Mutating an antibody Fv against pea TIC22

The starting design was an antibody Fv modelled against the chloroplast protein TIC22 of Pisum sativum. Its CDR-H3 lay on a hydrophobic patch, while VL spread over the adjoining surface. Structures and effects on binding alike came from a prediction model, so they are plausible estimates rather than measurements.

Target sequence: ATLTPNHVAKSLAGTSVYTVSNSDNEFVLMSDAEGAKSIGLLCFRQEDAEAFLAQVRSRKKEFRGGAKVVPITLDQVYMLKVEGIAFRFLPDPVQIKNALELRAANRGSFDGVPVFQSDLLVVKKKNKRYCPVYFSKEDLEYELSKVSRSSKGVGVSQHIMVGSFEDVLKKMELSEKSSGWEDLVFIPPGKKHSQHMQEVIA

Starting design: VH: EVQLVQSGAEVKKPGESLKISCKGSGYSFTKYWLGWVRQMPGKGLDWIGIIYPGDSDTTYSPSFQGQVTMSVDKSITTAYLQWNSLKASDTAMYYCARLSEYDFYGMDVWGQGTLVTVSS VL: DIQMTQSPSSLSASVGDRVTITCRASQGIRSWLAWYQQKPEKAPKSLIYYAYSLQSGVPSRFSGSGSGTDFTLTISSLQPEDFATYYCQQYNSYPYTFGQGTKLEIK

Predicted starting complex, target first:
Amino acid sequence: ATLTPNHVAKSLAGTSVYTVSNSDNEFVLMSDAEGAKSIGLLCFRQEDAEAFLAQVRSRKKEFRGGAKVVPITLDQVYMLKVEGIAFRFLPDPVQIKNALELRAANRGSFDGVPVFQSDLLVVKKKNKRYCPVYFSKEDLEYELSKVSRSSKGVGVSQHIMVGSFEDVLKKMELSEKSSGWEDLVFIPPGKKHSQHMQEVIA
Amino acid sequence: EVQLVQSGAEVKKPGESLKISCKGSGYSFTKYWLGWVRQMPGKGLDWIGIIYPGDSDTTYSPSFQGQVTMSVDKSITTAYLQWNSLKASDTAMYYCARLSEYDFYGMDVWGQGTLVTVSS
Amino acid sequence: DIQMTQSPSSLSASVGDRVTITCRASQGIRSWLAWYQQKPEKAPKSLIYYAYSLQSGVPSRFSGSGSGTDFTLTISSLQPEDFATYYCQQYNSYPYTFGQGTKLEIK
């Protein structure tokens, strides 16, 4: 059997993104790039959601008094996606730059929301193994420096892999149990993986 | 399919009036702002302004304010750019382009352009 | 008015090259920046919106980065169809303004 929606959602717990709601607490939706469907915009940075709110207010008078930026966690977003709501992410531009730099070394390209991982990092808690996946390259580098200091490690920064959050989610949804994809946990920006694990597992 | 189809090329003399058109299809015409862009021969792109077909709200670039008039006829999903008295310096390619909802995707669909030539 | 300055004004490159074009705003525009491609006698085509997001149907060899005032467009490996003029445009504040363009030519 494939991983359940609740399992995937749990792996995303604790990471907040930001969107714009109207005065009735409904998401402000817009047409996607093709114009085929309505989507909600989800920003990894609050300031990008604030920028979008300004454009919403500028373009529609009915939103000037009641529209606002609201936080929502990725586990809640995932469950809404399962219920049929379409979303588009706006990543942190610092992380886009980090992803492009990692791909530039082999003349590669990048599209999507960056996530970062190292095969040097595996977290064991309560007899379970977890593979931490970061939204911030800087947070991953911090954790790698601790491993290098404690183990006389070889190169810290050269073990960082970049992928697309969208691709990782798709692979998790298609994967069977015991494939290893069930052991992923996503680390929010600004949190250490040990701190995050205590918050979501406890 | 979302399309913007513009009227054909125009050759005019200084002092003449002109109204060029941009017909939208394949989308809700009144839901999206529509912009006009000028490209003088061999030059870059100049933003003229935007109009909201739903209520005809307009915003012009200061350099075009009073020089042209934007309007719409939403019953035929058509926008217009109009001059009362053309000048030789109005010779240019004129594009219409749709702004996406809340401008998020920028000018995501462009018309093919209308060449306006003003010479005596 | 927010002035947009592109660099370089033109460049020559070969198929397979990595190309970077820069765009600088005279004041902060957050990430409200788009990139357009224009081939001779054709309408501009949208490539990138919101500084770094790829427009639908645009090949992934195109990428954008930056926020605030400094922005880049990168083509990771040039193809023959990429020789064109590229424009940046801010859409943070009225009037919306374009960069002067960067002409990319085959070497």

With each chain numbered sequentially, VH Y102 and F104 sat against target M30 and F52, and VH D103 formed a salt bridge with target R59. VL Y49 hydrogen-bonded to target R88, and VL Y52 rested on target P91, P93 and I96. Each trial was compared with the parent sequence, the best design up to that point.

Trial 1 combined VH Y52W with VL R30G, and predicted affinity rose. The tyrosine had grazed target K60 and the arginine had leaned on target A51, but neither replacement made a lasting contact. Hydrogen bonds appeared from VH Y105 to the target S31 backbone and from VL S53 to target R88, so the benefit may have been indirect. Both mutations were kept.

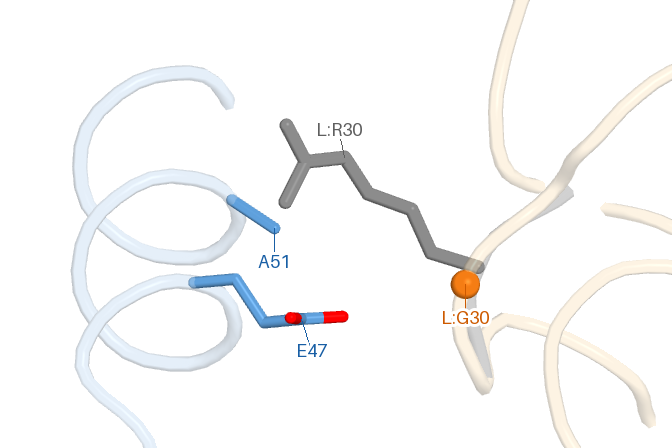
VL R30G near target E47 and A51, with the old side chain gray, the new residue orange and the target's residues blue. These views use one predicted model apiece and draw its polar contacts as dashes; the discussion ignores those that don't recur across predictions.

Trial 2 introduced VH Y32H with VL Y49W and Y52F, making binding far less likely, by the model. No reliable complex emerged. VH Y32 had only brushed target S31, whereas the VL tyrosines had hydrogen-bonded to target R88 and the P91 backbone. Losing their hydroxyls was a plausible, though unproven, cause.

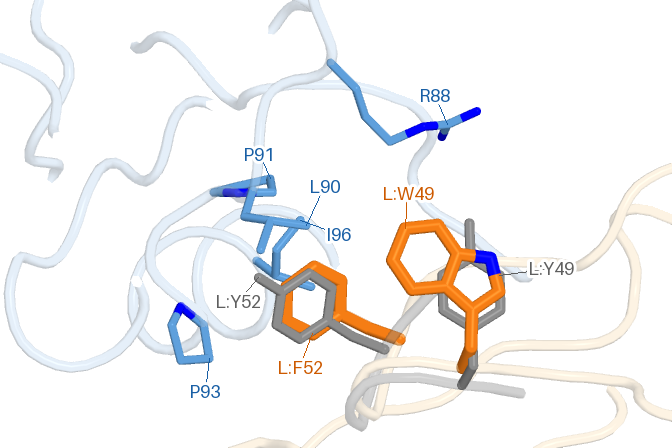
VL Y52F and Y49W beside target R88, L90, P91, P93 and I96.

In trial 3, VH W52Y and S100R greatly weakened the modelled interaction. The restored tyrosine skimmed target K60, and the arginine, unlike serine, bonded to the backbone of target D32 and A33. However, salt bridges from VH D55 to target K61 and VH E101 to target K60 disappeared, as did VH D103's packing against target R59. A long, positive side chain may have unsettled this arrangement.

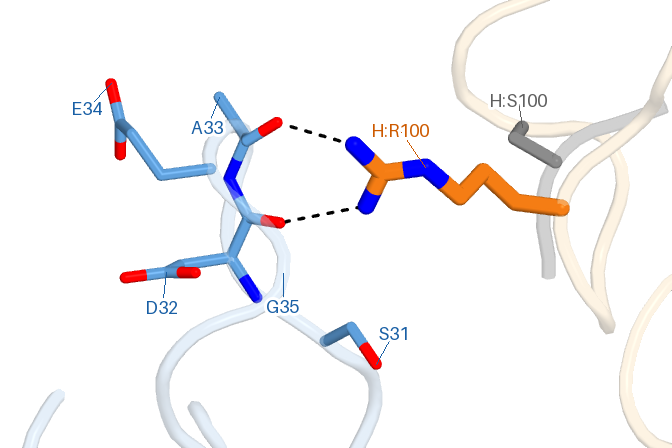
VH S100R beside the target loop from S31 to G35.

Trial 4 joined VH W52Y and S100G to VL S31T, and predicted affinity rose slightly. Neither VH position held a steady contact. In CDR-L1, threonine settled against target P93, which serine had scarcely reached, perhaps through its extra methyl group. VH F104 gained contact with target R88, while VH E101 lost its bridge to target K60 and VL Y50 left target D48. All three mutations entered the parent sequence, their separate contributions unresolved.

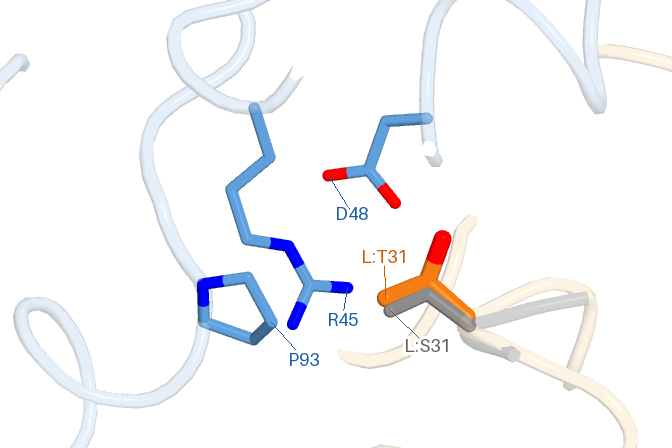
VL S31T with target R45, D48 and P93.

Trial 5, VH G100S and Y102F, left predicted affinity about level and was not adopted. Serine made no steady contact. Phenylalanine stayed among target V28, M30, F52 and V56, trading target R59 for F63, which suggested that this hydrophobic site did not need the hydroxyl. VH E101 regained its bridge to target K60, but packing around target R88 diminished.

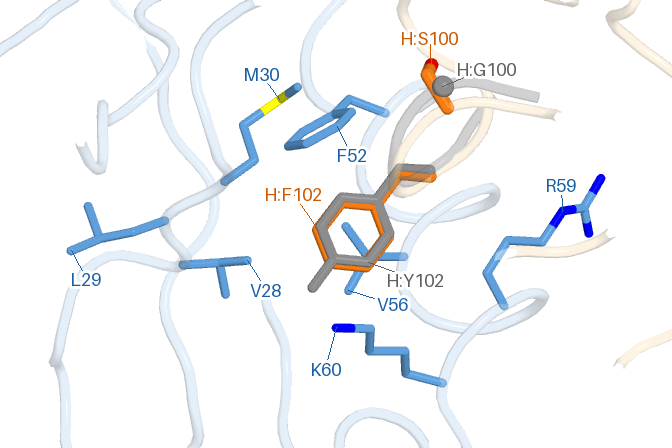
VH Y102F and G100S with target V28, M30, F52, V56 and R59.

With VH E101Y and D103Y plus VL W32F and S53E, trial 6 was expected to give a much weaker binder. The Fv could not be placed with confidence. The mutations removed the acid paired with target R59, replaced the glutamate lying on target M30, shrank the ring against target A51, F52 and Q55, and changed a hydrogen-bond partner of target R88. Any of these could have mattered.

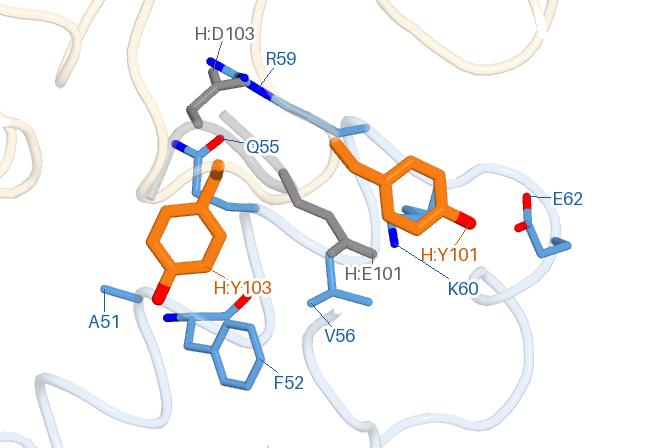
VH D103Y and E101Y near target F52, Q55, R59 and K60.

Trial 7 tested VH Y32L, Y102E and Y105N with VL Y94D, and predicted affinity fell sharply. The resulting pose was uncertain. Previously, VH Y32 had been marginal, VH Y105 had covered target M30, D32 and A33, and VL Y94 had bonded to target R59. Putting a charge in the hydrophobic site of VH Y102 was probably costly, although that mutation was never tested alone.

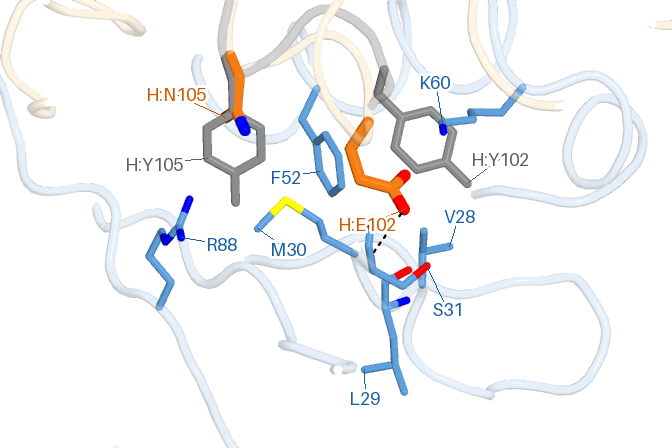
VH Y102E and Y105N with target V28, M30, S31 and F52.

Trial 8 added VL Q55H to VH G100S and Y102F, with no appreciable change in the modelled interaction. Phenylalanine again exchanged target R59 for F63, and neither of the other positions engaged the target before or after. The parent sequence was retained.

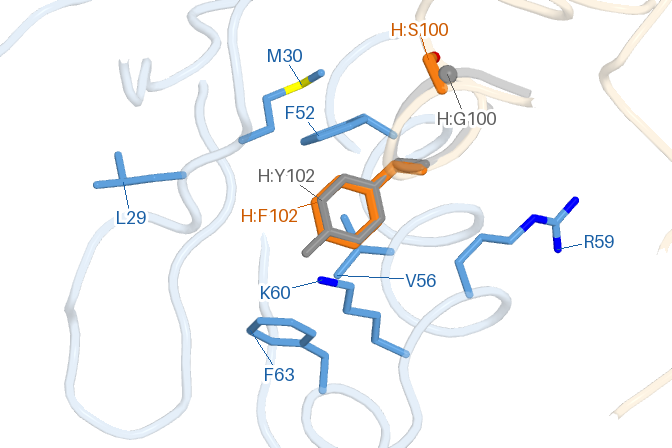
VH Y102F and G100S near target M30, F52, V56 and F63.

Trial 9 combined VH D57E, G100S and Y102F with VL S56R and Y94W, and the modelled interaction grew slightly stronger. In CDR-H2, the longer VH E57 formed a salt bridge with target R64, and in CDR-L2, VL R56 formed another with target E34. VL W94 gave up the tyrosine's bond to target R59, whose backbone now bonded to VH W33. Because the CDR-H3 pair had been neutral, the added charge pairing offered a possible explanation. All five mutations were carried forward.

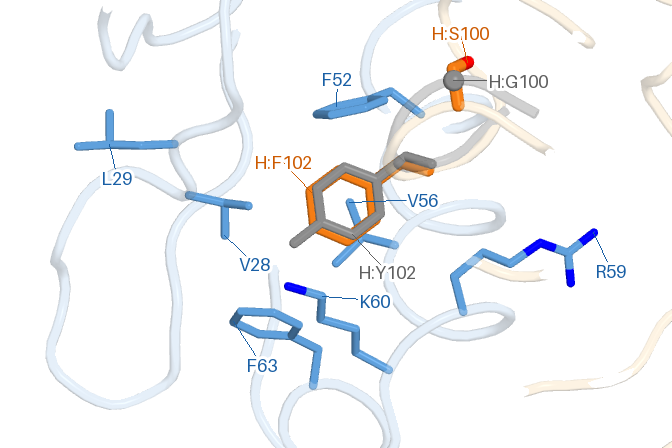
VH Y102F and G100S among target V28, F52, V56, K60 and F63.

In trial 10, VH S28D and Y32H with VL R56S left predicted affinity essentially unchanged and were not kept. Neither CDR-H1 position held the target, and a hydrogen bond from serine replaced the salt bridge to target E34. Tolerance of VH H32 here pointed toward the VL mutations as the difficulty in trial 2.

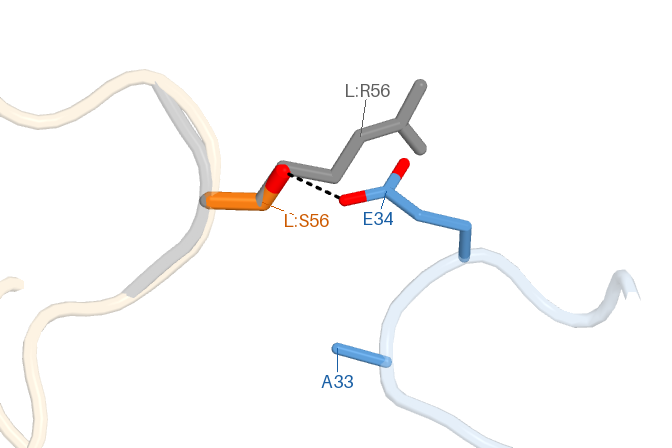
VL R56S beside target A33 and E34.

Trial 11 paired VH L99W with VL Y49E, and the model judged binding much less likely. It yielded no dependable pose. Glutamate might have paired with target R88, but it lacked the ring that had lain against that arginine. Alternatively, tryptophan may have crowded CDR-H3, where leucine had only grazed target R59.

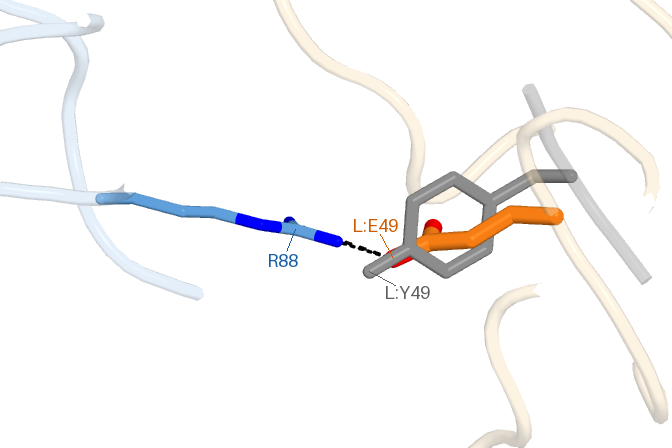
VL Y49E beside target R88.

Trial 12, VH S28D and M107F with VL R56S, was expected to bind about as well as the parent sequence, which stayed in place. The mutated VH positions remained out of steady contact, and serine let go of target E34, suggesting that this salt bridge was dispensable.

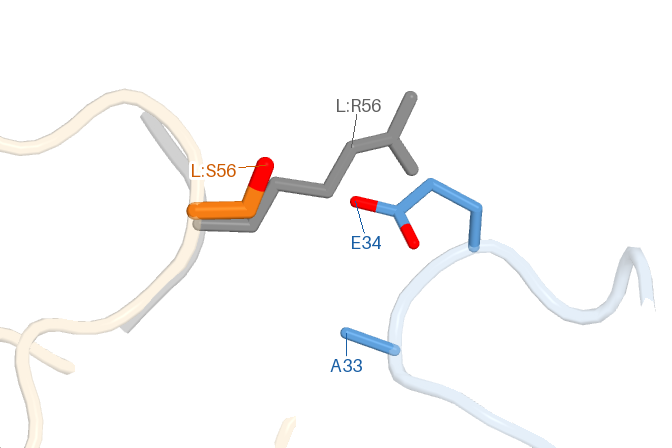
VL R56S with target A33 and E34.

Trial 13 made the single mutation VL Y52V, and predicted affinity fell. Valine still touched target I96, but lost the packing on target P91 and P93 and the hydrogen bond to the P91 backbone. A short, branched side chain apparently could not replace the reach of tyrosine's ring and hydroxyl.

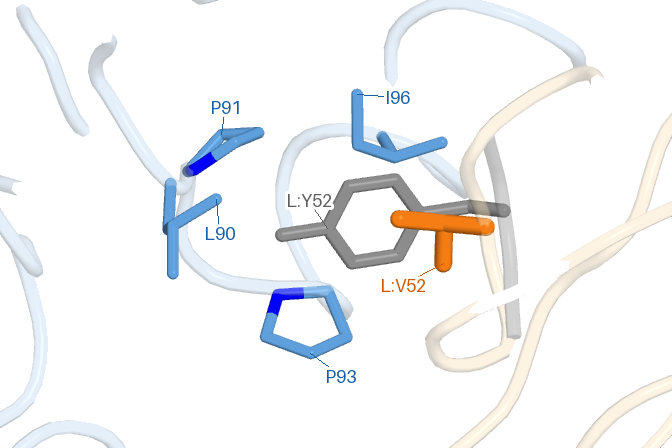
VL Y52V with target L90, P91, P93 and I96.

In trial 14, VH S28D and K31E with VL R56S made little difference to predicted affinity and were set aside. VH D28 made no steady contact, and VL S56 only brushed target A33 and E34. VH E31 gained a salt bridge to target K60 as VH E101 lost its own, so one acid seemingly just replaced another.

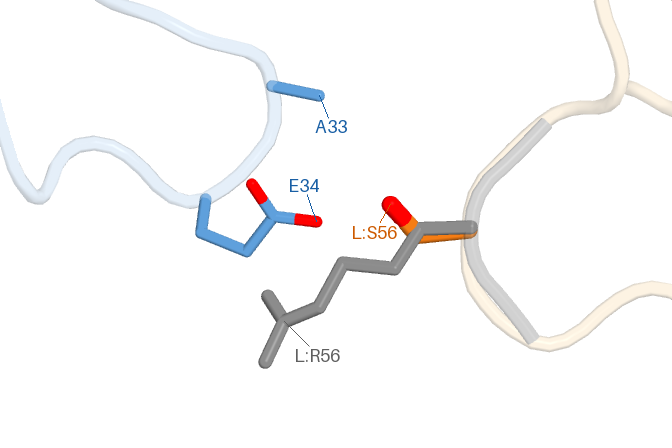
VL R56S near target A33 and E34.

The best design was that of trial 9, which was expected to be a far stronger binder than the start. It differed by VH D57E and Y102F and by VL R30G, S31T, S56R and Y94W.

Final design: VH: EVQLVQSGAEVKKPGESLKISCKGSGYSFTKYWLGWVRQMPGKGLDWIGIIYPGDSETTYSPSFQGQVTMSVDKSITTAYLQWNSLKASDTAMYYCARLSEFDFYGMDVWGQGTLVTVSS VL: DIQMTQSPSSLSASVGDRVTITCRASQGIGTWLAWYQQKPEKAPKSLIYYAYSLQRGVPSRFSGSGSGTDFTLTISSLQPEDFATYYCQQYNSWPYTFGQGTKLEIK

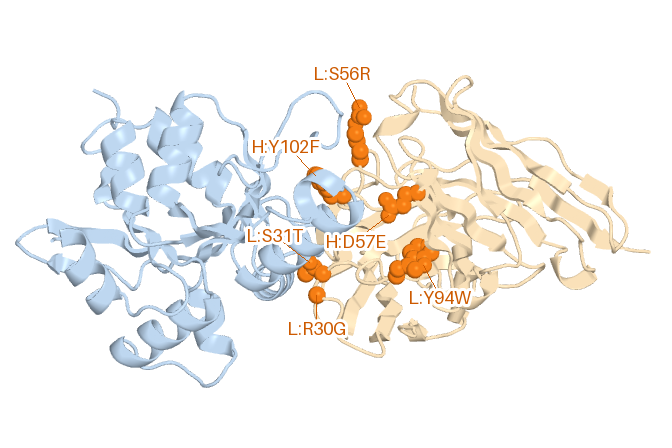
The whole final complex, with the target pale blue, the binder pale orange and side chains that differ from the start as orange spheres.

Overall, the predictions favored an aromatic CDR-H3 over the target's M30 patch, with tyrosine or phenylalanine at VH 102 alongside F104 and Y105. Around it, acids at VH 55, 57, 101 and 103 met target K61, R64, K60 and R59, respectively. In VL, the clearest preference was for tyrosine over valine at 52, against target P91 and P93. The favored designs also kept VL W32 against target F52, and VL Y49 and S53 on target R88, while arginine at VL 56 appeared optional. Although inferred from combined mutations, the changes to avoid were arginine in place of a small residue at VH 100, charge in the hydrophobic patch, loss of the CDR-H3 acids and replacement of VL Y49.